The target is the ATP synthase epsilon chain from Desulfurobacteriaceae: MAGKGIPAEMKLQLASATGKHYELTVKEVYVETDDGDLGVLPGHQPEFYRISAGFVSCRTADGEEVRKLVYNGFVQVEPDVVRIGVQEIYEPGEVDVEAVEREVAELKELLTSLGEEEEARRAEVEAEIARKEKLIRKAR

The starting binder is a 68-residue minibinder with three helices: MTQEEPDKAIDKINGGMTPEQHLLIRTFARKLDKKLDEIKKNGTEKLMNEARQIMDDVFAKVYEKGAR

Co-folded model of the target and the binder:
């Protein structure tokens, strides 16, 4: 029994505010984060990153490849689990890019209507615009 | 003449969620963004544990349903 006591697998827990959730037993996870791309194997040191928009890929214990596009959340890396909590999860090709482009245009109009004294609100709208623009780039 | 309309206007643009889901995500994202900034400056185990706690709360309230 070579390798007894050394896990070859970990969990991927992925959930969205819109009610989607996945729990998979995986051999590896690849995550695109705001600070760069991350490859995770069992035993990886703890880390925590922001995801504006990016792909989450994994290889299941059965050897199947899984790929999702996630929007607006965070990844928590632990030696035995990767937890990803996000606003929304898309299948590849599921994003309605034209709808997101319209949302960006509407947010830009909102930004022009905010006064200088609303600096914090302006920053939040700017951040939302940037996240949606990244989603468009990833979905193309 | 200051109004709270910008949060509601953003929520209307970001369709597909209830008002409670919009508020919850905004609140948790603000907390986690602040915590992540702190971790990047001085990534102690204490700060990491605090981030874990916030993620636990997010999964319990927004992303997870019932026992597994």
């Amino acid at each position: 029994m070579a390798g007894k006591g050394i896990p070859a697998e970990m969990k991927l827990q992925l959930a969205s505010a819109t009610g989607k959730h996945y729990e998979l037993t995986v051999k590896e996870v690849y995550v695109e984060t705001d600070d760069g791309d991350l490859g995770v194997l069992p035993g990886h040191q703890p880390e925590f990153y922001r995801i504006s928009a990016g792909f989450v890929s994994c290889r299941t214990a059965d050897g199947e490849e899984v790929r999702k596009l996630v929007y607006n959340g965070f990844v928590q890396v632990e030696p035995d689990v990767v937890r990803i909590g996000v606003q929304e999860i898309y299948e590849p090709g599921e994003v309605d890019v034209e709808a997101v482009e319209r949302e960006v245009a509407e947010l830009k109009e909102l930004l022009t209507s905010l006064g200088e004294e609303e600096e914090a609100r302006r920053a939040e709208v700017e951040a939302e615009i940037a996240r949606k623009e990244k989603l468009i780039r990833k979905a193309r | 003449m200051t109004q709270e309309e910008p949060d509601k206007a953003i929520d209307k643009i970001n369709g597909g969620m209830t008002p409670e889901q919009h508020l919850l995500i905004r609140t948790f994202a603000r907390k986690l963004d602040k915590k992540l900034d702190e971790i990047k400056k001085n990534g102690t185990e204490k700060l990491m544990n605090e981030a874990r706690q916030i993620m636990d709360d997010v999964f319990a309230k927004v992303y997870e349903k019932g026992a597994r």

The site has two parts. One is a sheet with adjoining loops, where the target presents Phe48 and Phe74, the small residues Ala15, Ala17 and Gly85, and the charged Arg50, Glu78 and Arg83. The binder's second and third helices lie across it. The other is a helical region bearing target Leu107, Leu110, Arg121 and Val125, which meets the binder's first helix. Every structure and binding outcome here comes from prediction, and none has been measured. Each design is compared with the template, the best sequence up to that point.

The first design, K65I, is predicted to boost binding. Binder Lys65, late in the third helix, has no steady partner, and the isoleucine only grazes target Ala17 and Gly19. Elsewhere, binder Gln21 settles against target Ala17 and binder Val62 against target Ser16. The benefit may come from better seating along this stretch, since the new side chain's own contacts explain little. This design becomes the template.

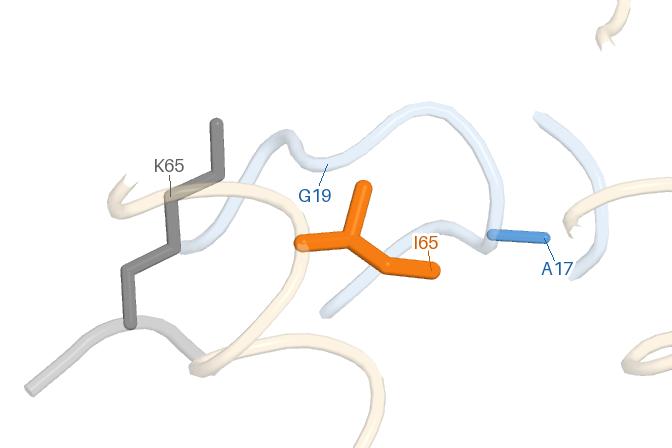
K65I near target Ala17 and Gly19, with the old binder laid onto the new pose, the old side chain gray, the new one orange and target residues blue. Throughout, dashed lines are the polar contacts of just the one model drawn; the text counts only contacts that most of the models share.

R52W, also in the third helix, is predicted to be damaging. The arginine rests against target Phe48 and forms a salt bridge with Glu78. Tryptophan touches target Gln76, Glu78 and Arg83 but cannot pair with the acid, and a bulky ring is probably a poor trade for a charge in such polar surroundings. Arg52 stays.

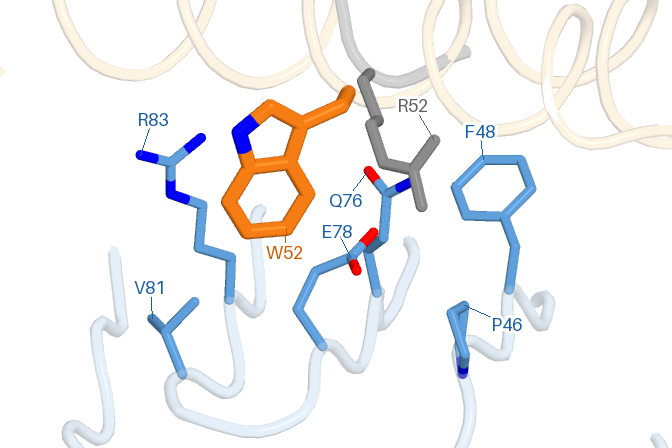
R52W among target Phe48, Gln76, Glu78 and Arg83.

In the second helix, L36F is predicted to diminish binding. Leucine reaches target Phe48, Tyr49, Arg50 and Phe74. Phenylalanine keeps the others but loses Phe74, and binder Asp33 no longer lies snugly against target Arg50. The larger, flatter side chain seems to fit this aromatic patch less well, so the template keeps its leucine.

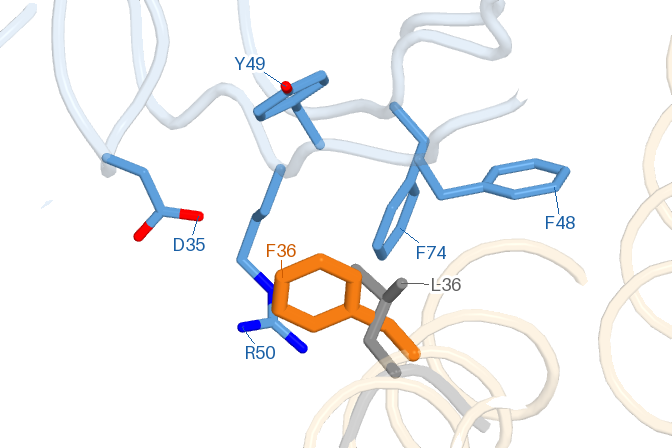
L36F with target Phe48, Tyr49, Arg50 and Phe74.

For T2Y, the prediction is essentially no change. Neither threonine nor tyrosine finds a lasting contact from this spot in the binder's N-terminal loop, and the mutation is not carried forward.

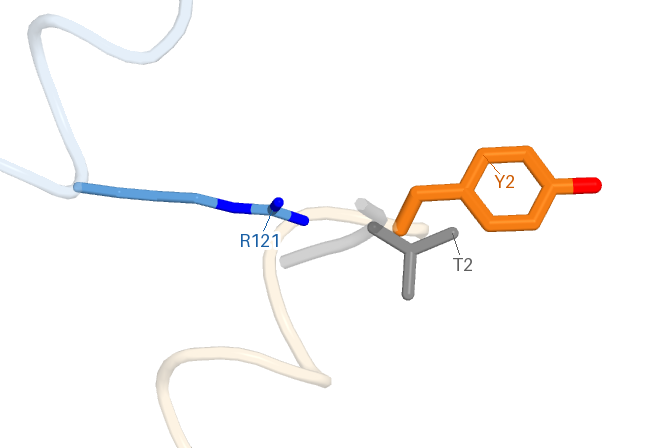
T2Y shown with target Arg121.

V58F is predicted to be advantageous. Valine, in the third helix, makes no consistent contact, whereas phenylalanine extends to target Ala15, Ser16, Ala17 and Gly85, a patch that binder Tyr63 covers in the starting design. Such small residues leave room for a ring to lie close to the backbone, which probably explains the gain. It comes even though binder Lys40 loses its salt bridge to target Asp35 and binder Phe59 leaves target Gly85. Phe58 joins Ile65 in the template.

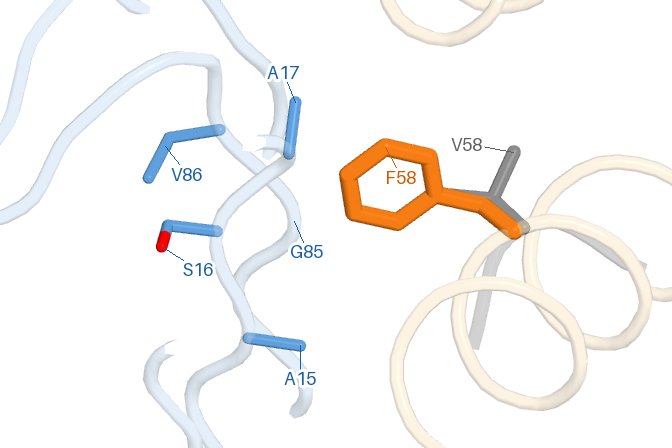
V58F beside target Ala15, Ser16, Ala17 and Gly85.

Q21N, in the second helix, is predicted to be neutral. Both amides sit against target Ala17 and Thr18, and the shorter asparagine adds a hydrogen bond to the Ala17 backbone. That bond may only replace one to water, which would leave little net gain. The template retains Gln21.

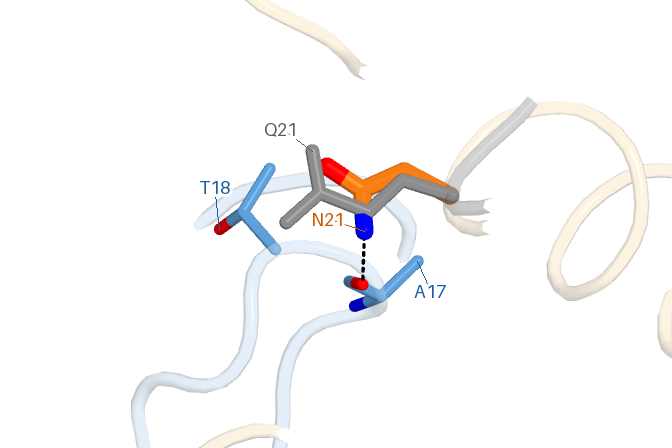
Q21N next to target Ala17 and Thr18.

Back in the third helix, M55N is predicted to be tolerated. Methionine spans target Phe48, Phe74, Gln76 and Arg83. Asparagine stays against Phe48 and hydrogen-bonds to Gln76, while binder Leu32 and Phe59 pick up target Phe48 and Gly85, respectively. These additions plausibly offset the lost hydrophobic surface, but with no clear advantage Met55 remains.

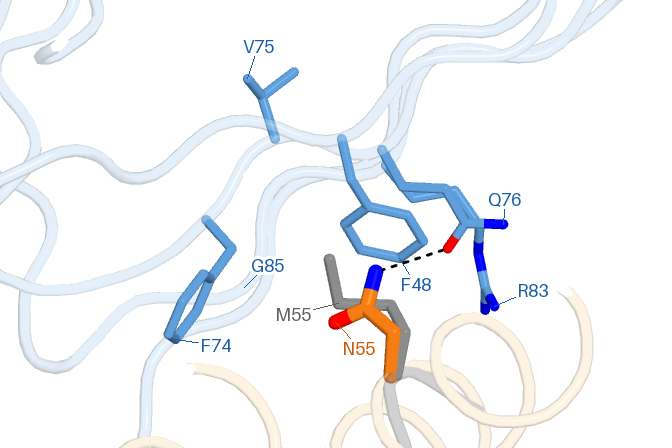
M55N surrounded by target Phe48, Phe74, Gln76 and Arg83.

Q3D leaves predicted binding about where it is. Glutamine, at the start of the first helix, already touches target Arg121, and aspartate adds a salt bridge to it. A charge pair at a helix end may be too mobile or too well solvated to count for much. The mutation is set aside.

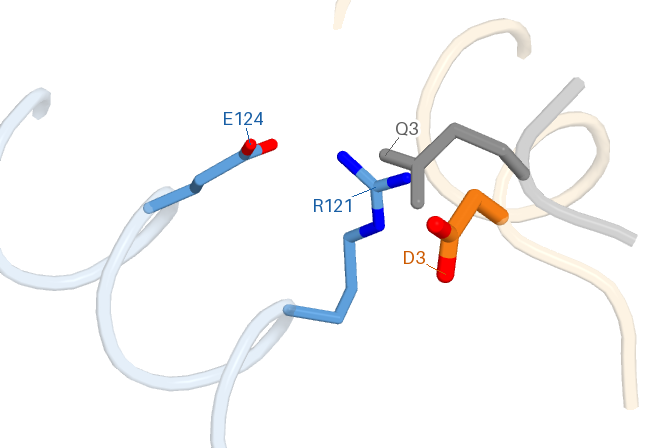
Q3D with target Arg121 and Glu124.

L24V is predicted to be tolerated, without benefit. Leucine reaches from the second helix to target Ala17, and the shorter valine loses that contact, while binder Ala29 comes up against target Phe74. The contact from position 24 therefore looks dispensable, though the template keeps Leu24.

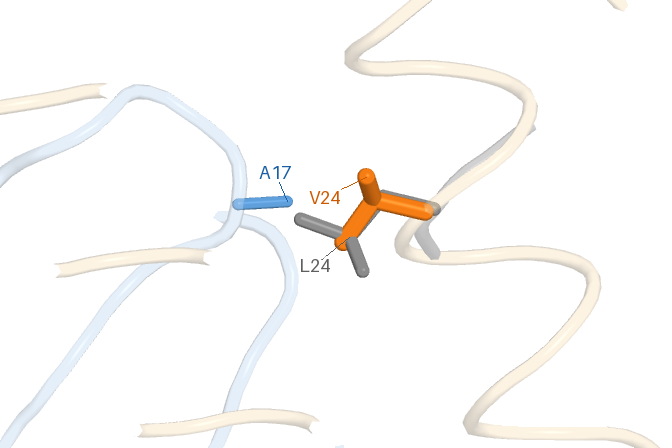
L24V and target Ala17.

With Y63F, binding is predicted to hold steady. In the current template, binder Tyr63 leans on target His21, and phenylalanine does the same. The hydroxyl appears to contribute little in this arrangement, and the tyrosine is left in place.

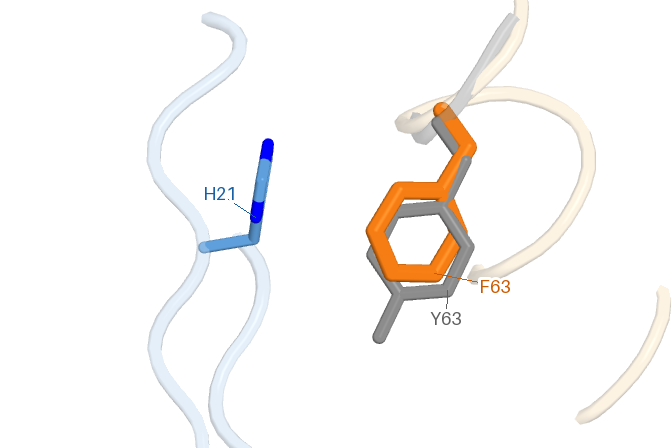
Y63F alongside target His21.

M55Y is predicted to be severely damaging. Tyrosine meets the same target residues as methionine, Phe48, Phe74, Gln76 and Arg83, and even adds hydrogen bonds to the backbone of Phe74, Arg83 and Gly85. Other contacts shift, however. Some are gained, but binder Phe28 leaves target Gly85, binder Asp33 leaves target Phe74, and binder Ile13 leaves target Leu110. Since the small, polar asparagine is tolerated here, the likely problem is bulk: a rigid ring may force the helices to sit differently. Met55 is kept.

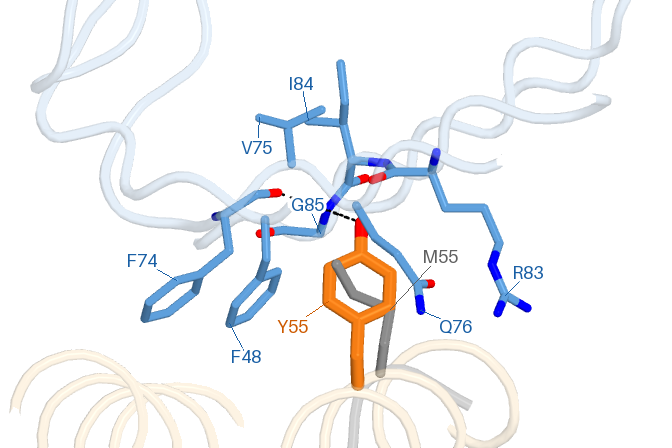
M55Y amid target Phe48, Phe74, Gln76, Arg83 and Gly85.

A turn further along, F59M is predicted to make little difference. Phenylalanine covers target Gln13, Leu14, Ala15, Arg83 and Ile84, while methionine holds only Gln13 and Ala15. Binder Met55 gains target Gly85, which may compensate, but the contacts do not fully explain why the smaller footprint costs so little. The template is unchanged.

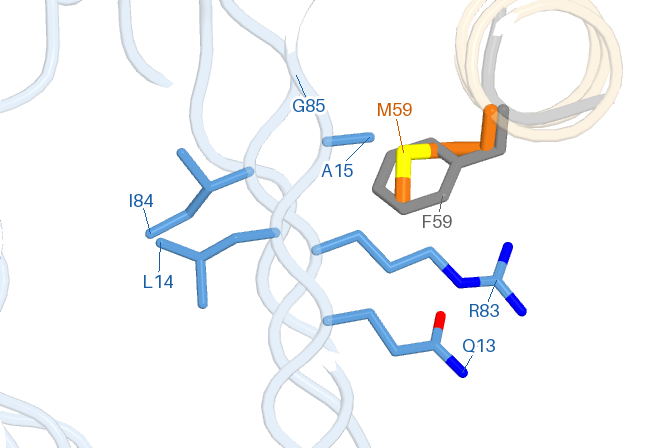
F59M against target Gln13, Leu14, Ala15, Arg83 and Ile84.

P6L, in the first helix, is predicted to boost binding. In the template, proline touches only target Arg121. Leucine keeps that contact and extends to target Leu110 and Val125, although binder Ile10 gives up Val125. Binder Met1 also comes to rest on target Leu110 and forms a backbone hydrogen bond to target Glu118. An aliphatic side chain suits this hydrophobic patch, and removing proline may also steady the helix. Leu6 enters the template alongside Phe58 and Ile65.

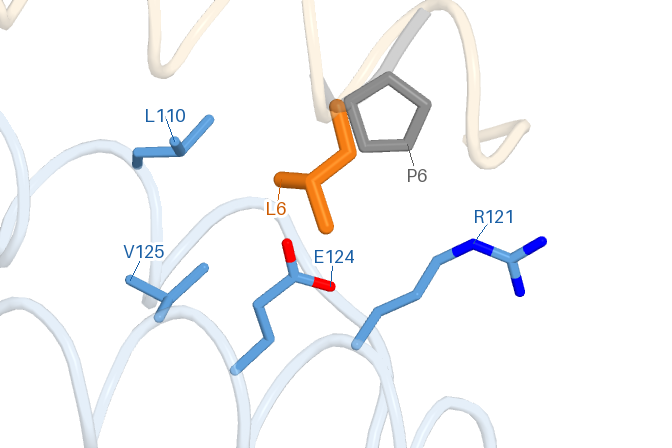
P6L facing target Leu110, Arg121, Glu124 and Val125.

The design carrying L24D is predicted to diminish binding. Aspartate loses leucine's contact with target Ala17, but so does the tolerated valine, so that loss alone is an unlikely cause. Here binder Gln21 also leaves target Ala17 and Thr18, and binder Leu6 leaves target Leu110. A new salt bridge from binder Arg26 to target Glu124 does not make up the difference. A charge at this hydrophobic position probably disturbs how the helices sit, and Leu24 stays.

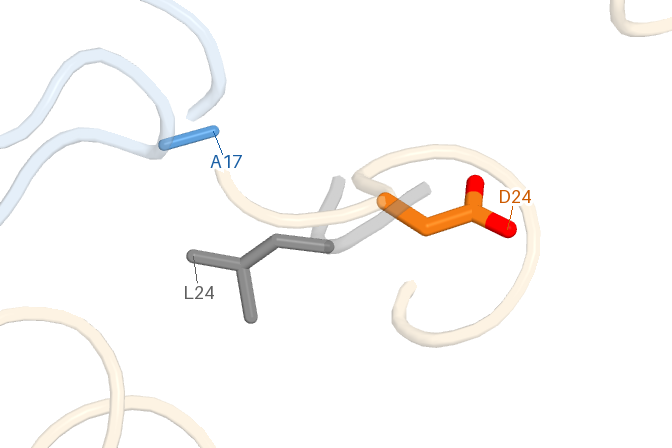
L24D shown with target Ala17.

L32M is predicted to be tolerated. Leucine, in the second helix, contacts target Phe74, and the more flexible methionine reaches Phe48 as well. Either hydrophobic side chain seems adequate against these rings, so the leucine is retained.

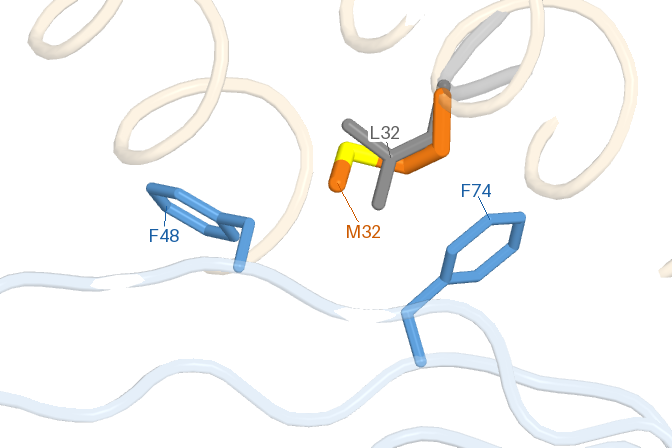
L32M beside target Phe48 and Phe74.

The predicted effect of A29V is negligible. Alanine just brushes target Arg50 and Phe74, while valine sits more firmly on Phe74, and binder Ile25 gains target Ala17. The extra contact may add little because neighbouring binder residues already cover that ring. Valine is not adopted.

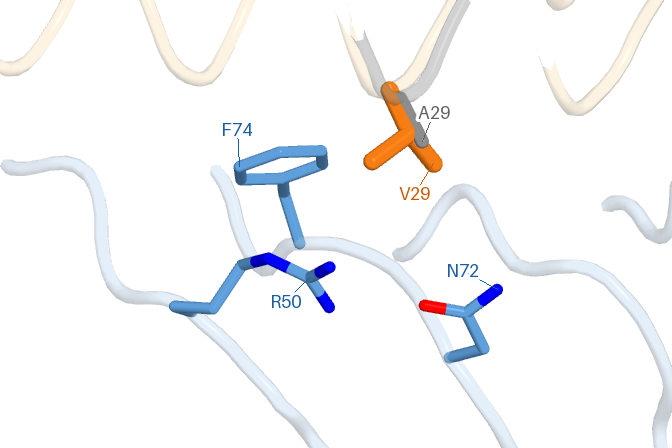
A29V near target Arg50, Asn72 and Phe74.

The best design overall is P6L/V58F/K65I, which is predicted to bind far better than the start and has a confidently modelled interface: MTQEELDKAIDKINGGMTPEQHLLIRTFARKLDKKLDEIKKNGTEKLMNEARQIMDDFFAKVYEIGAR

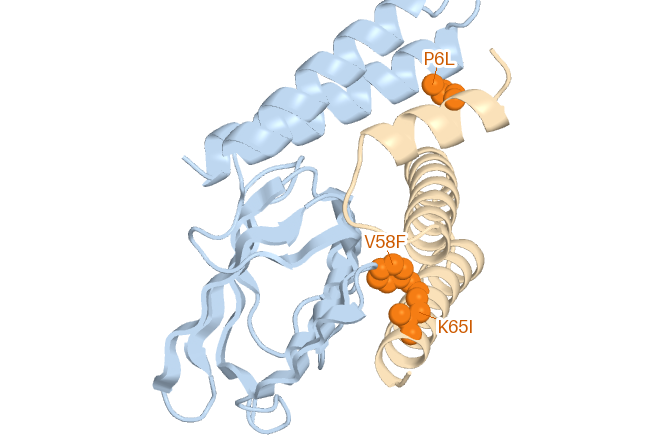
The whole final complex, with the target pale blue, the binder pale orange and the side chains of P6L/V58F/K65I as orange spheres.

The predictions favor a binder that lays well-fitted hydrophobic side chains on both parts of the site. On the target's helices, that means leucine at binder position 6 against Leu110 and Val125, with binder Ala9 and Ile13 continuing the contact. On the sheet, it means an aromatic ring at binder position 58 over target Ala15, Ser16, Ala17 and Gly85, with isoleucine preferred to lysine at binder position 65. Binder Phe28, Leu32, Leu36, Met48 and Met55 cover the patch formed by target Phe48 and Phe74. Around them, binder Asp33, Arg52 and Asp56 pair with target Arg50, Glu78 and Arg83, respectively, though of these only Arg52 is tested by mutation.

The models leave room for methionine at binder positions 32 and 59, asparagine at 55 and valine at 24, and they give no clear reward for an added salt bridge at 3 or hydrogen bond at 21. They disfavor a negative charge at 24, phenylalanine at 36, tryptophan in place of the arginine at 52 and, most strongly, tyrosine at 55. In this series, an added ring is predicted to help where it brings an unengaged position onto the target, and to hurt where the existing side chain already fits.